The target is ribonuclease H from Aeromicrobium.

Target sequence: MTLARTHTAVLELGGAIVVGTDGSCVTNPGPTGWAYVADDGTSACGGLLQGTNNIGELLAVENALRDFADRPLVIQADSSYTIGCSTTWAGGWARNGWRNSKKEIVANVEIVQAIYALMQARRDTGAPVFFQKVKAHLTDLTVWPLNVAADALAGQASARAARGDVTEVRTTGLLSGTNG

Starting nanobody, numbered sequentially along the chain: QVQLQESGGGLVQAGGSLRLSCAASGNGFVILKMGWYRQAPGKERELVASITLSLRTKYADSVKGRFTISRDNAKNTVYLQMNSLKPEDTAVYYCAAIVIRLGPRRSSDSLLAHYWGQGTQVTVSS

Structures and outcomes alike are computed rather than measured, with each effect drawn from a comparison of modelled interfaces.

What does V30L+R56W do to the starting design, our first incumbent? The binder's Val30, in CDR1, rests on target Leu141 and Pro145, while Arg56, in CDR2, hydrogen-bonds to the backbone of target Leu11 and Leu13.

Prediction: The pair is severely damaging. The mutant has no reliable binding pose, so we cannot tell which larger hydrophobic side chain is responsible.

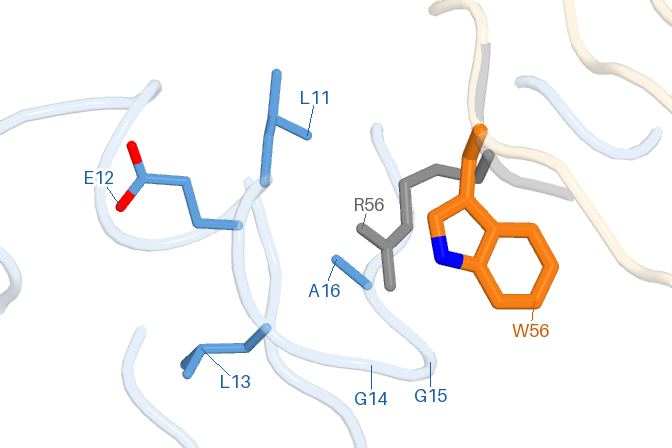
R56W beside target Leu11 to Ala16, with the old side chain gray, the new one orange and target residues blue. Dashes in these pictures mark polar contacts in a single prediction; the text counts only contacts that most of the models share.

How about L32G+K58G? The binder's Leu32, in CDR1, lies against target Gly41, and Lys58, in CDR2, only grazes target Gly180.

Prediction: The complex is greatly destabilized, and no dependable pose emerges. Two glycines may both remove packing and loosen the loops.

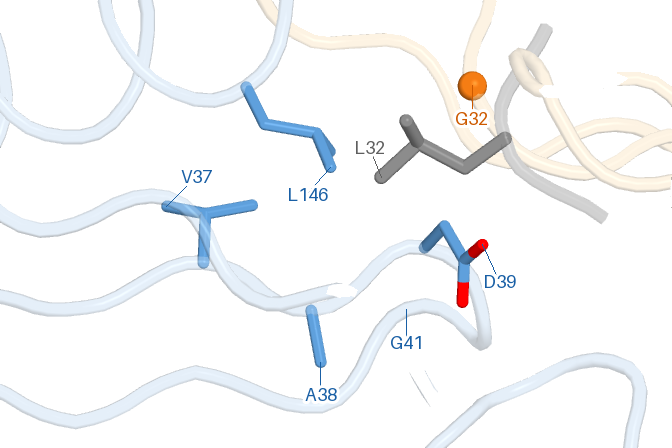
L32G near target Val37, Gly41 and Leu146.

What follows from S54H+I100L+L102T+S107L? In CDR2, Ser54 hydrogen-bonds to target Asp39. In CDR3, Ile100 contacts target Pro145 and Ala149, Leu102 contacts target Thr139, Leu141 and Val148, and the Ser107 backbone bonds to target Gln156.

Prediction: The combination is damaging. With the pose uncertain and four contacts altered at once, no single mutation can be blamed.

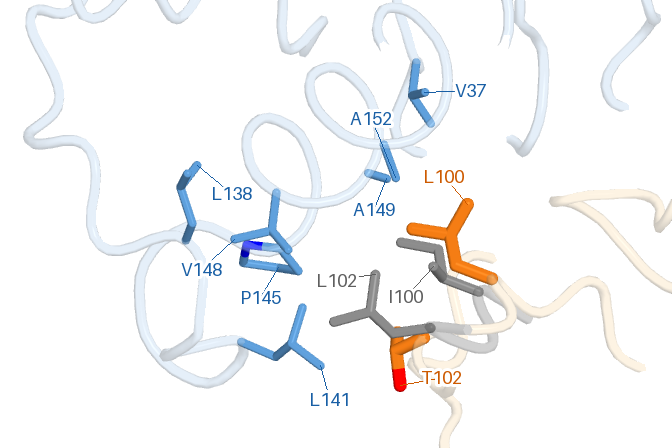
I100L and L102T near target Leu141, Pro145, Val148 and Ala149.

What happens with D109S? The binder's Asp109, in CDR3, hydrogen-bonds through its backbone to target Gln156.

Prediction: It is tolerated, with little change, and the incumbent stays. Ser109 makes no lasting contact, and binder Arg106 loses its bond to target Ser24 and its packing on Gly155. These contacts appear dispensable.

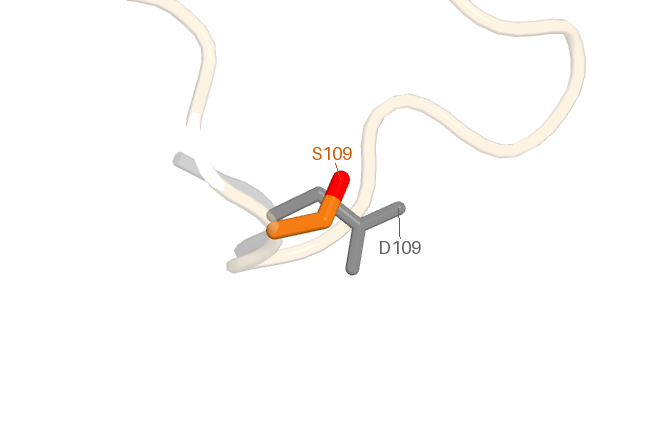
D109S, with no target residue close enough to be drawn.

And L32P alone, which replaces the binder leucine lying against target Gly41?

Prediction: Proline destabilizes the complex, leaving no trustworthy pose. Since the glycine mutant also suffered, this position probably needs leucine's packing or the backbone shape it allows.

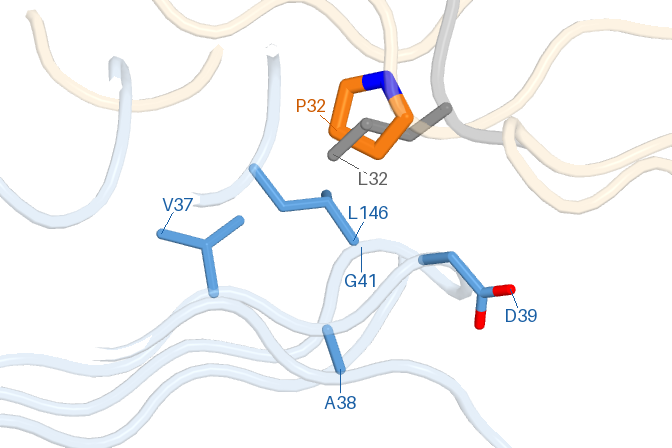
L32P near target Val37, Gly41 and Leu146.

What about L111V? The binder's Leu111, in CDR3, sits on Ala152 and Leu153 of a target helix.

Prediction: Valine is advantageous, and this mutant becomes the incumbent. Val111 keeps both partners and adds target Ala149. A backbone bond to target Gln156 passes from binder Ser107 to Ser108, and Arg106 again lets go of target Ser24 and Gly155. A compact side chain may seat the loop better against the helix's small alanines.

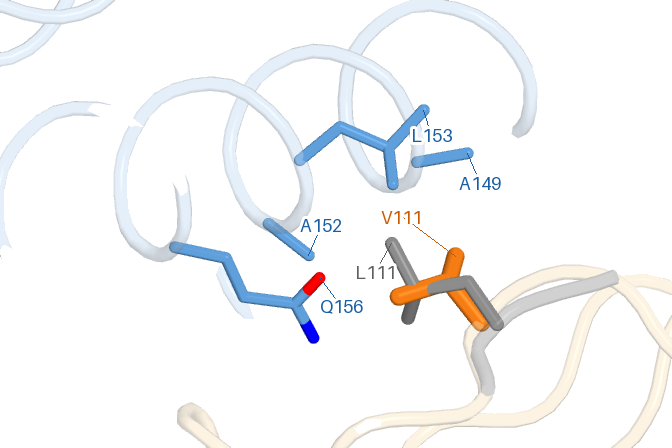
L111V beside target Ala149, Ala152, Leu153 and Gln156.

Where does K33N+D109L take us? Lys33, in CDR1, lies against target Asp40 and hydrogen-bonds to the target's Gly173 backbone. Binder Asp109 now only brushes target Gln156.

Prediction: The pair stabilizes the complex and is carried forward. Asn33 bonds to the target's Asp40 backbone and packs against Asp40 and Leu174, while the Leu109 backbone bonds to target Gln156. Binder Arg56 trades its bonds to target Leu11 and Leu13 for one to the Ala16 backbone. A short amide may suit the backbone groups near position 33, though the two mutations' contributions cannot be separated.

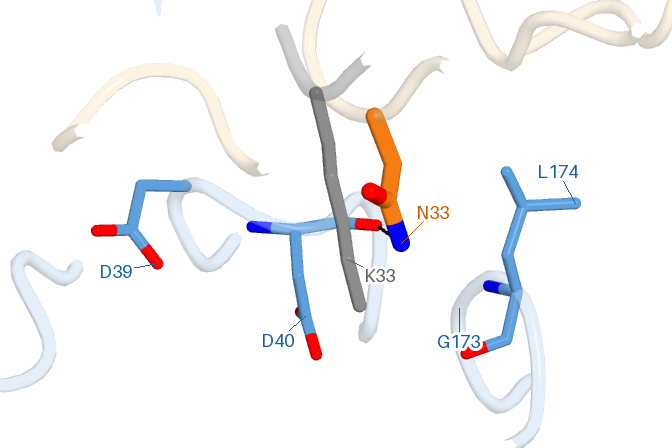
K33N among target Asp39, Asp40, Gly173 and Leu174.

What of G28I+N33R+S54A+V111I? Gly28, in CDR1, skims target Leu141. Binder Asn33 engages target Asp40 and Leu174, Ser54 bonds to target Asp39, and Val111 covers target Ala149, Ala152 and Leu153.

Prediction: The set is very damaging. Arg33 gains a salt bridge to target Asp40, but Ala54 only packs on Asp39, Ile111 retains only Leu153, and Ile28 finds no stable partner. Binder Phe29 moves onto target Leu141, Pro145 and Val148, as Val30 loses Leu141 and Ile100 loses Pro145 and Ala149. Disturbed packing along the helix plausibly outweighs the new charge pair.

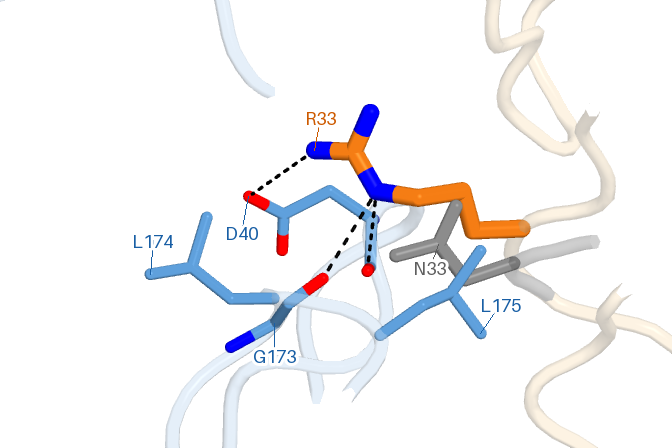
N33R among target Asp40, Gly173, Leu174 and Leu175.

How does L109Q+L112D fare? In CDR3, the Leu109 backbone bonds to target Gln156, and Leu112 rests on Val37 in a target strand.

Prediction: It strongly destabilizes the complex, and the pose becomes unreliable. Position 109 has already accepted polar residues, so the likelier cause is a charge forced against hydrophobic Val37, although L112D is not tested alone.

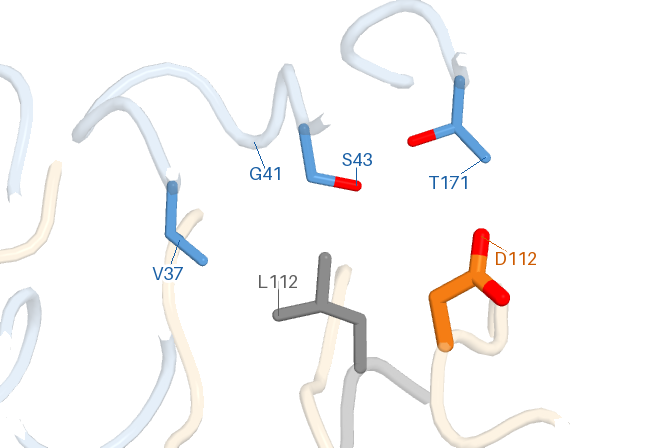
L112D near target Val37, Gly41, Ser43 and Thr171.

What does S54T+R56Y do? Binder Ser54 bonds to target Asp39. Arg56 now packs on target Gly15 and Ile17, bonds to the Ala16 backbone and forms a salt bridge with Asp39, but lies near the target's like-charged Arg71.

Prediction: The pair is tolerated, leaving the incumbent in place. Thr54 keeps the Asp39 bond and adds packing, whereas Tyr56 touches only Gly15. Relief from repulsion may offset the lost salt bridge.

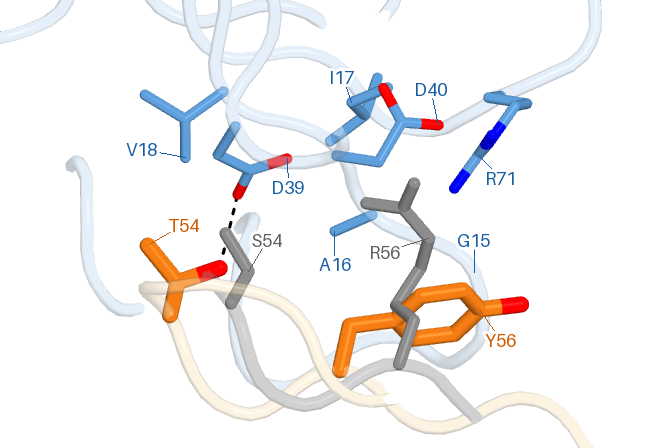
R56Y and S54T near target Gly15, Ala16, Asp39 and Arg71.

And N33V+M34W+R56Y+V111L? Binder Asn33 bonds to the target's Asp40 backbone, and its CDR1 neighbor Met34 has no regular contact. Arg56 engages target Gly15 to Ile17 and Asp39, and Val111 lies on the target helix.

Prediction: This mutant is damaging. Val33 still touches target Asp40 but loses the hydrogen bond and Leu174. Trp34 gains no contact, and Tyr56 again reaches only Gly15. Leu111 reverses an advantageous mutation yet keeps valine's three partners, so contacts alone do not explain that preference. The lost polar anchor at 33 may contribute.

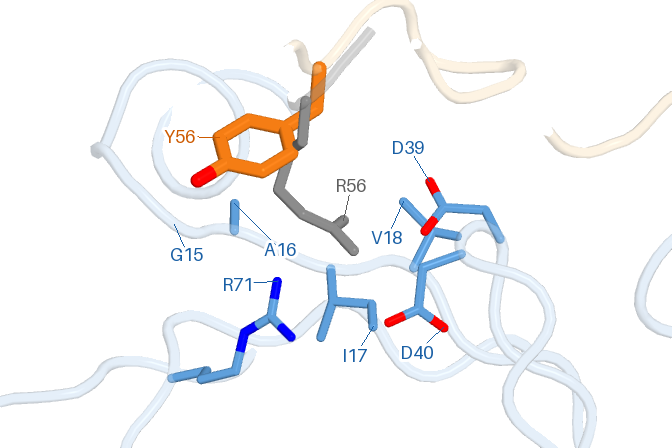
R56Y near target Gly15, Ile17, Asp39 and Arg71.

What comes of S54F+L55G+R56S+I100V? In CDR2, Ser54 bonds to target Asp39, Leu55 has no consistent partner, and Arg56 engages target Gly15 to Ile17 and Asp39, close to Arg71. Binder Ile100 contacts target Leu141, Pro145 and Ala149.

Prediction: Together they are advantageous, giving a new incumbent. Phe54 packs on target Leu11, Val18 and Asp39, and bonds to Asp39 through its backbone. Ser56 keeps the Ala16 bond without placing a charge near Arg71, and Gly55 makes no steady contact. Val100 holds target Leu141 and Ala149, binder Leu102 leaves Leu141, and Asn33 gains a bond to the target's Gly173 backbone. Covering a hydrophobic patch with an aromatic ring is a plausible benefit, but none of the four is isolated.

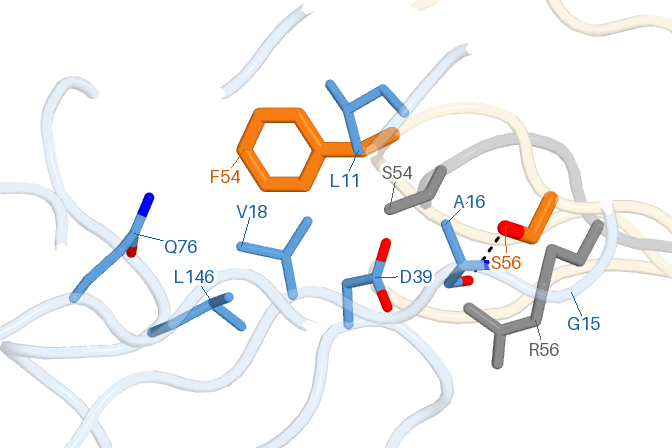
R56S and S54F near target Leu11, Ala16, Val18 and Asp39.

What about S107G? The binder's Ser107, in CDR3, now makes only glancing contact with target Gln156.

Prediction: Glycine is tolerated, and the incumbent stays. Its backbone bonds to Gln156, but such bonds come and go along this loop and seem to matter little.

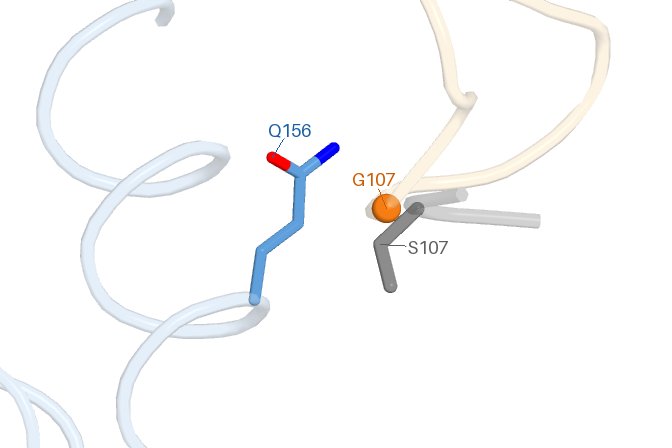
S107G beside target Gln156.

How does L53K fare? Leu53, in CDR2, shares a backbone-to-backbone hydrogen bond with target Asp39.

Prediction: Lysine destabilizes the complex. It packs on target Pro145, but the backbone bonds from binder positions 53 and 54 to Asp39 disappear. Binder Leu32 also loses target Gly41, and Asn33 loses Gly173. A charged side chain in nonpolar surroundings may shift both loops.

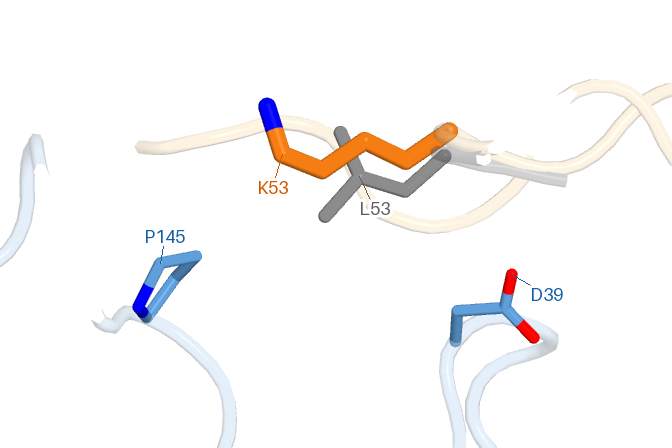
L53K near target Asp39 and Pro145.

What happens with T52R+L53A+F54L+L102M? In CDR2, Thr52 bonds to target Asp39 and packs on Asp39 and Asp40, Leu53 pairs with the Asp39 backbone, and Phe54 covers target Leu11, Val18 and Asp39. Binder Leu102 touches target Val148.

Prediction: The damage is large. Arg52 forms a salt bridge with target Asp39 and bonds to the Ala16 backbone, but approaches Arg71. Ala53 loses contact, Leu54 scarcely reaches Leu11, and Met102 moves to target Leu141. Binder Leu32 and Asn33 again lose target Gly41 and Gly173. The salt bridge apparently cannot replace CDR2's close fit.

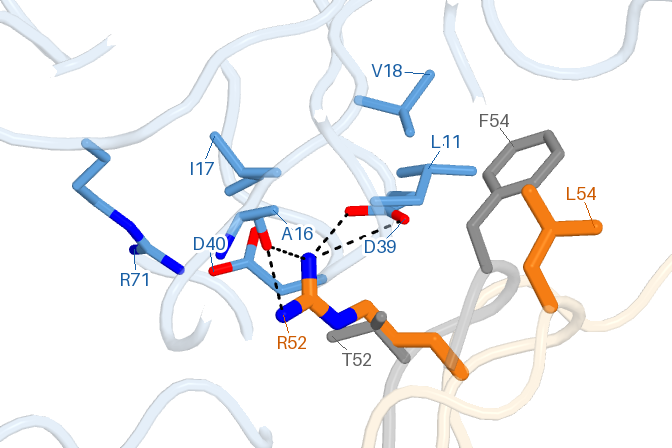
T52R and F54L near target Leu11, Val18, Asp39 and Arg71.

The best design overall carries K33N+S54F+L55G+R56S+I100V+D109L+L111V. It is predicted to form a far more favorable complex than the starting nanobody, with a confidently modelled interface.

Final sequence: QVQLQESGGGLVQAGGSLRLSCAASGNGFVILNMGWYRQAPGKERELVASITLFGSTKYADSVKGRFTISRDNAKNTVYLQMNSLKPEDTAVYYCAAIVVRLGPRRSSLSVLAHYWGQGTQVTVSS

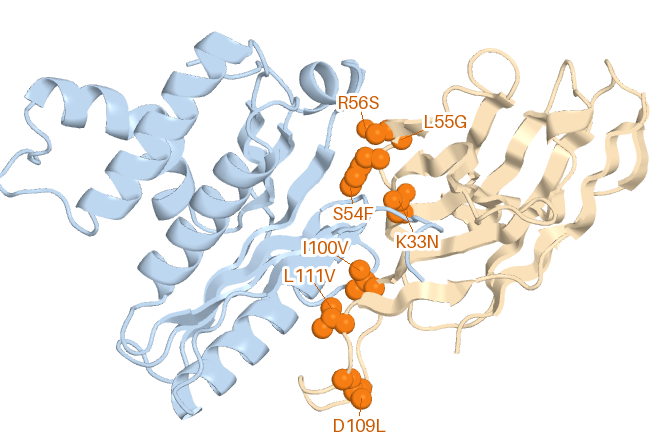
The whole final complex, with the target pale blue, the binder pale orange and side chains that differ from the start as orange spheres.

What, then, does this target want? Around its Asp39 and Asp40, the predictions favor neutral hydrogen-bonding partners: binder Asn33, Thr52 and the backbones of Leu53 and Phe54. Nearby, the favored combination puts an aromatic ring at 54 over target Leu11 and Val18, and a small polar residue at 56 by Ala16.

Elsewhere they favor hydrophobic packing. Binder Val30, Val100, Leu102 and especially the compact Val111 cover the target from Leu141 to Leu153. Binder Leu32 and Leu112 rest on target Gly41 and Val37, and Tyr37, Ala96 and Ile98 gather around target Leu175. Binder positions 107 and 109 appear more forgiving.

The predictions argue against proline at 32 and lysine at 53 and, less directly, against glycine at 32 and aspartate at 112. Both mutants that introduce an arginine salt bridge to the target's aspartates also lose packing and fare much worse, so preserving the fit looks more valuable than adding charge pairs.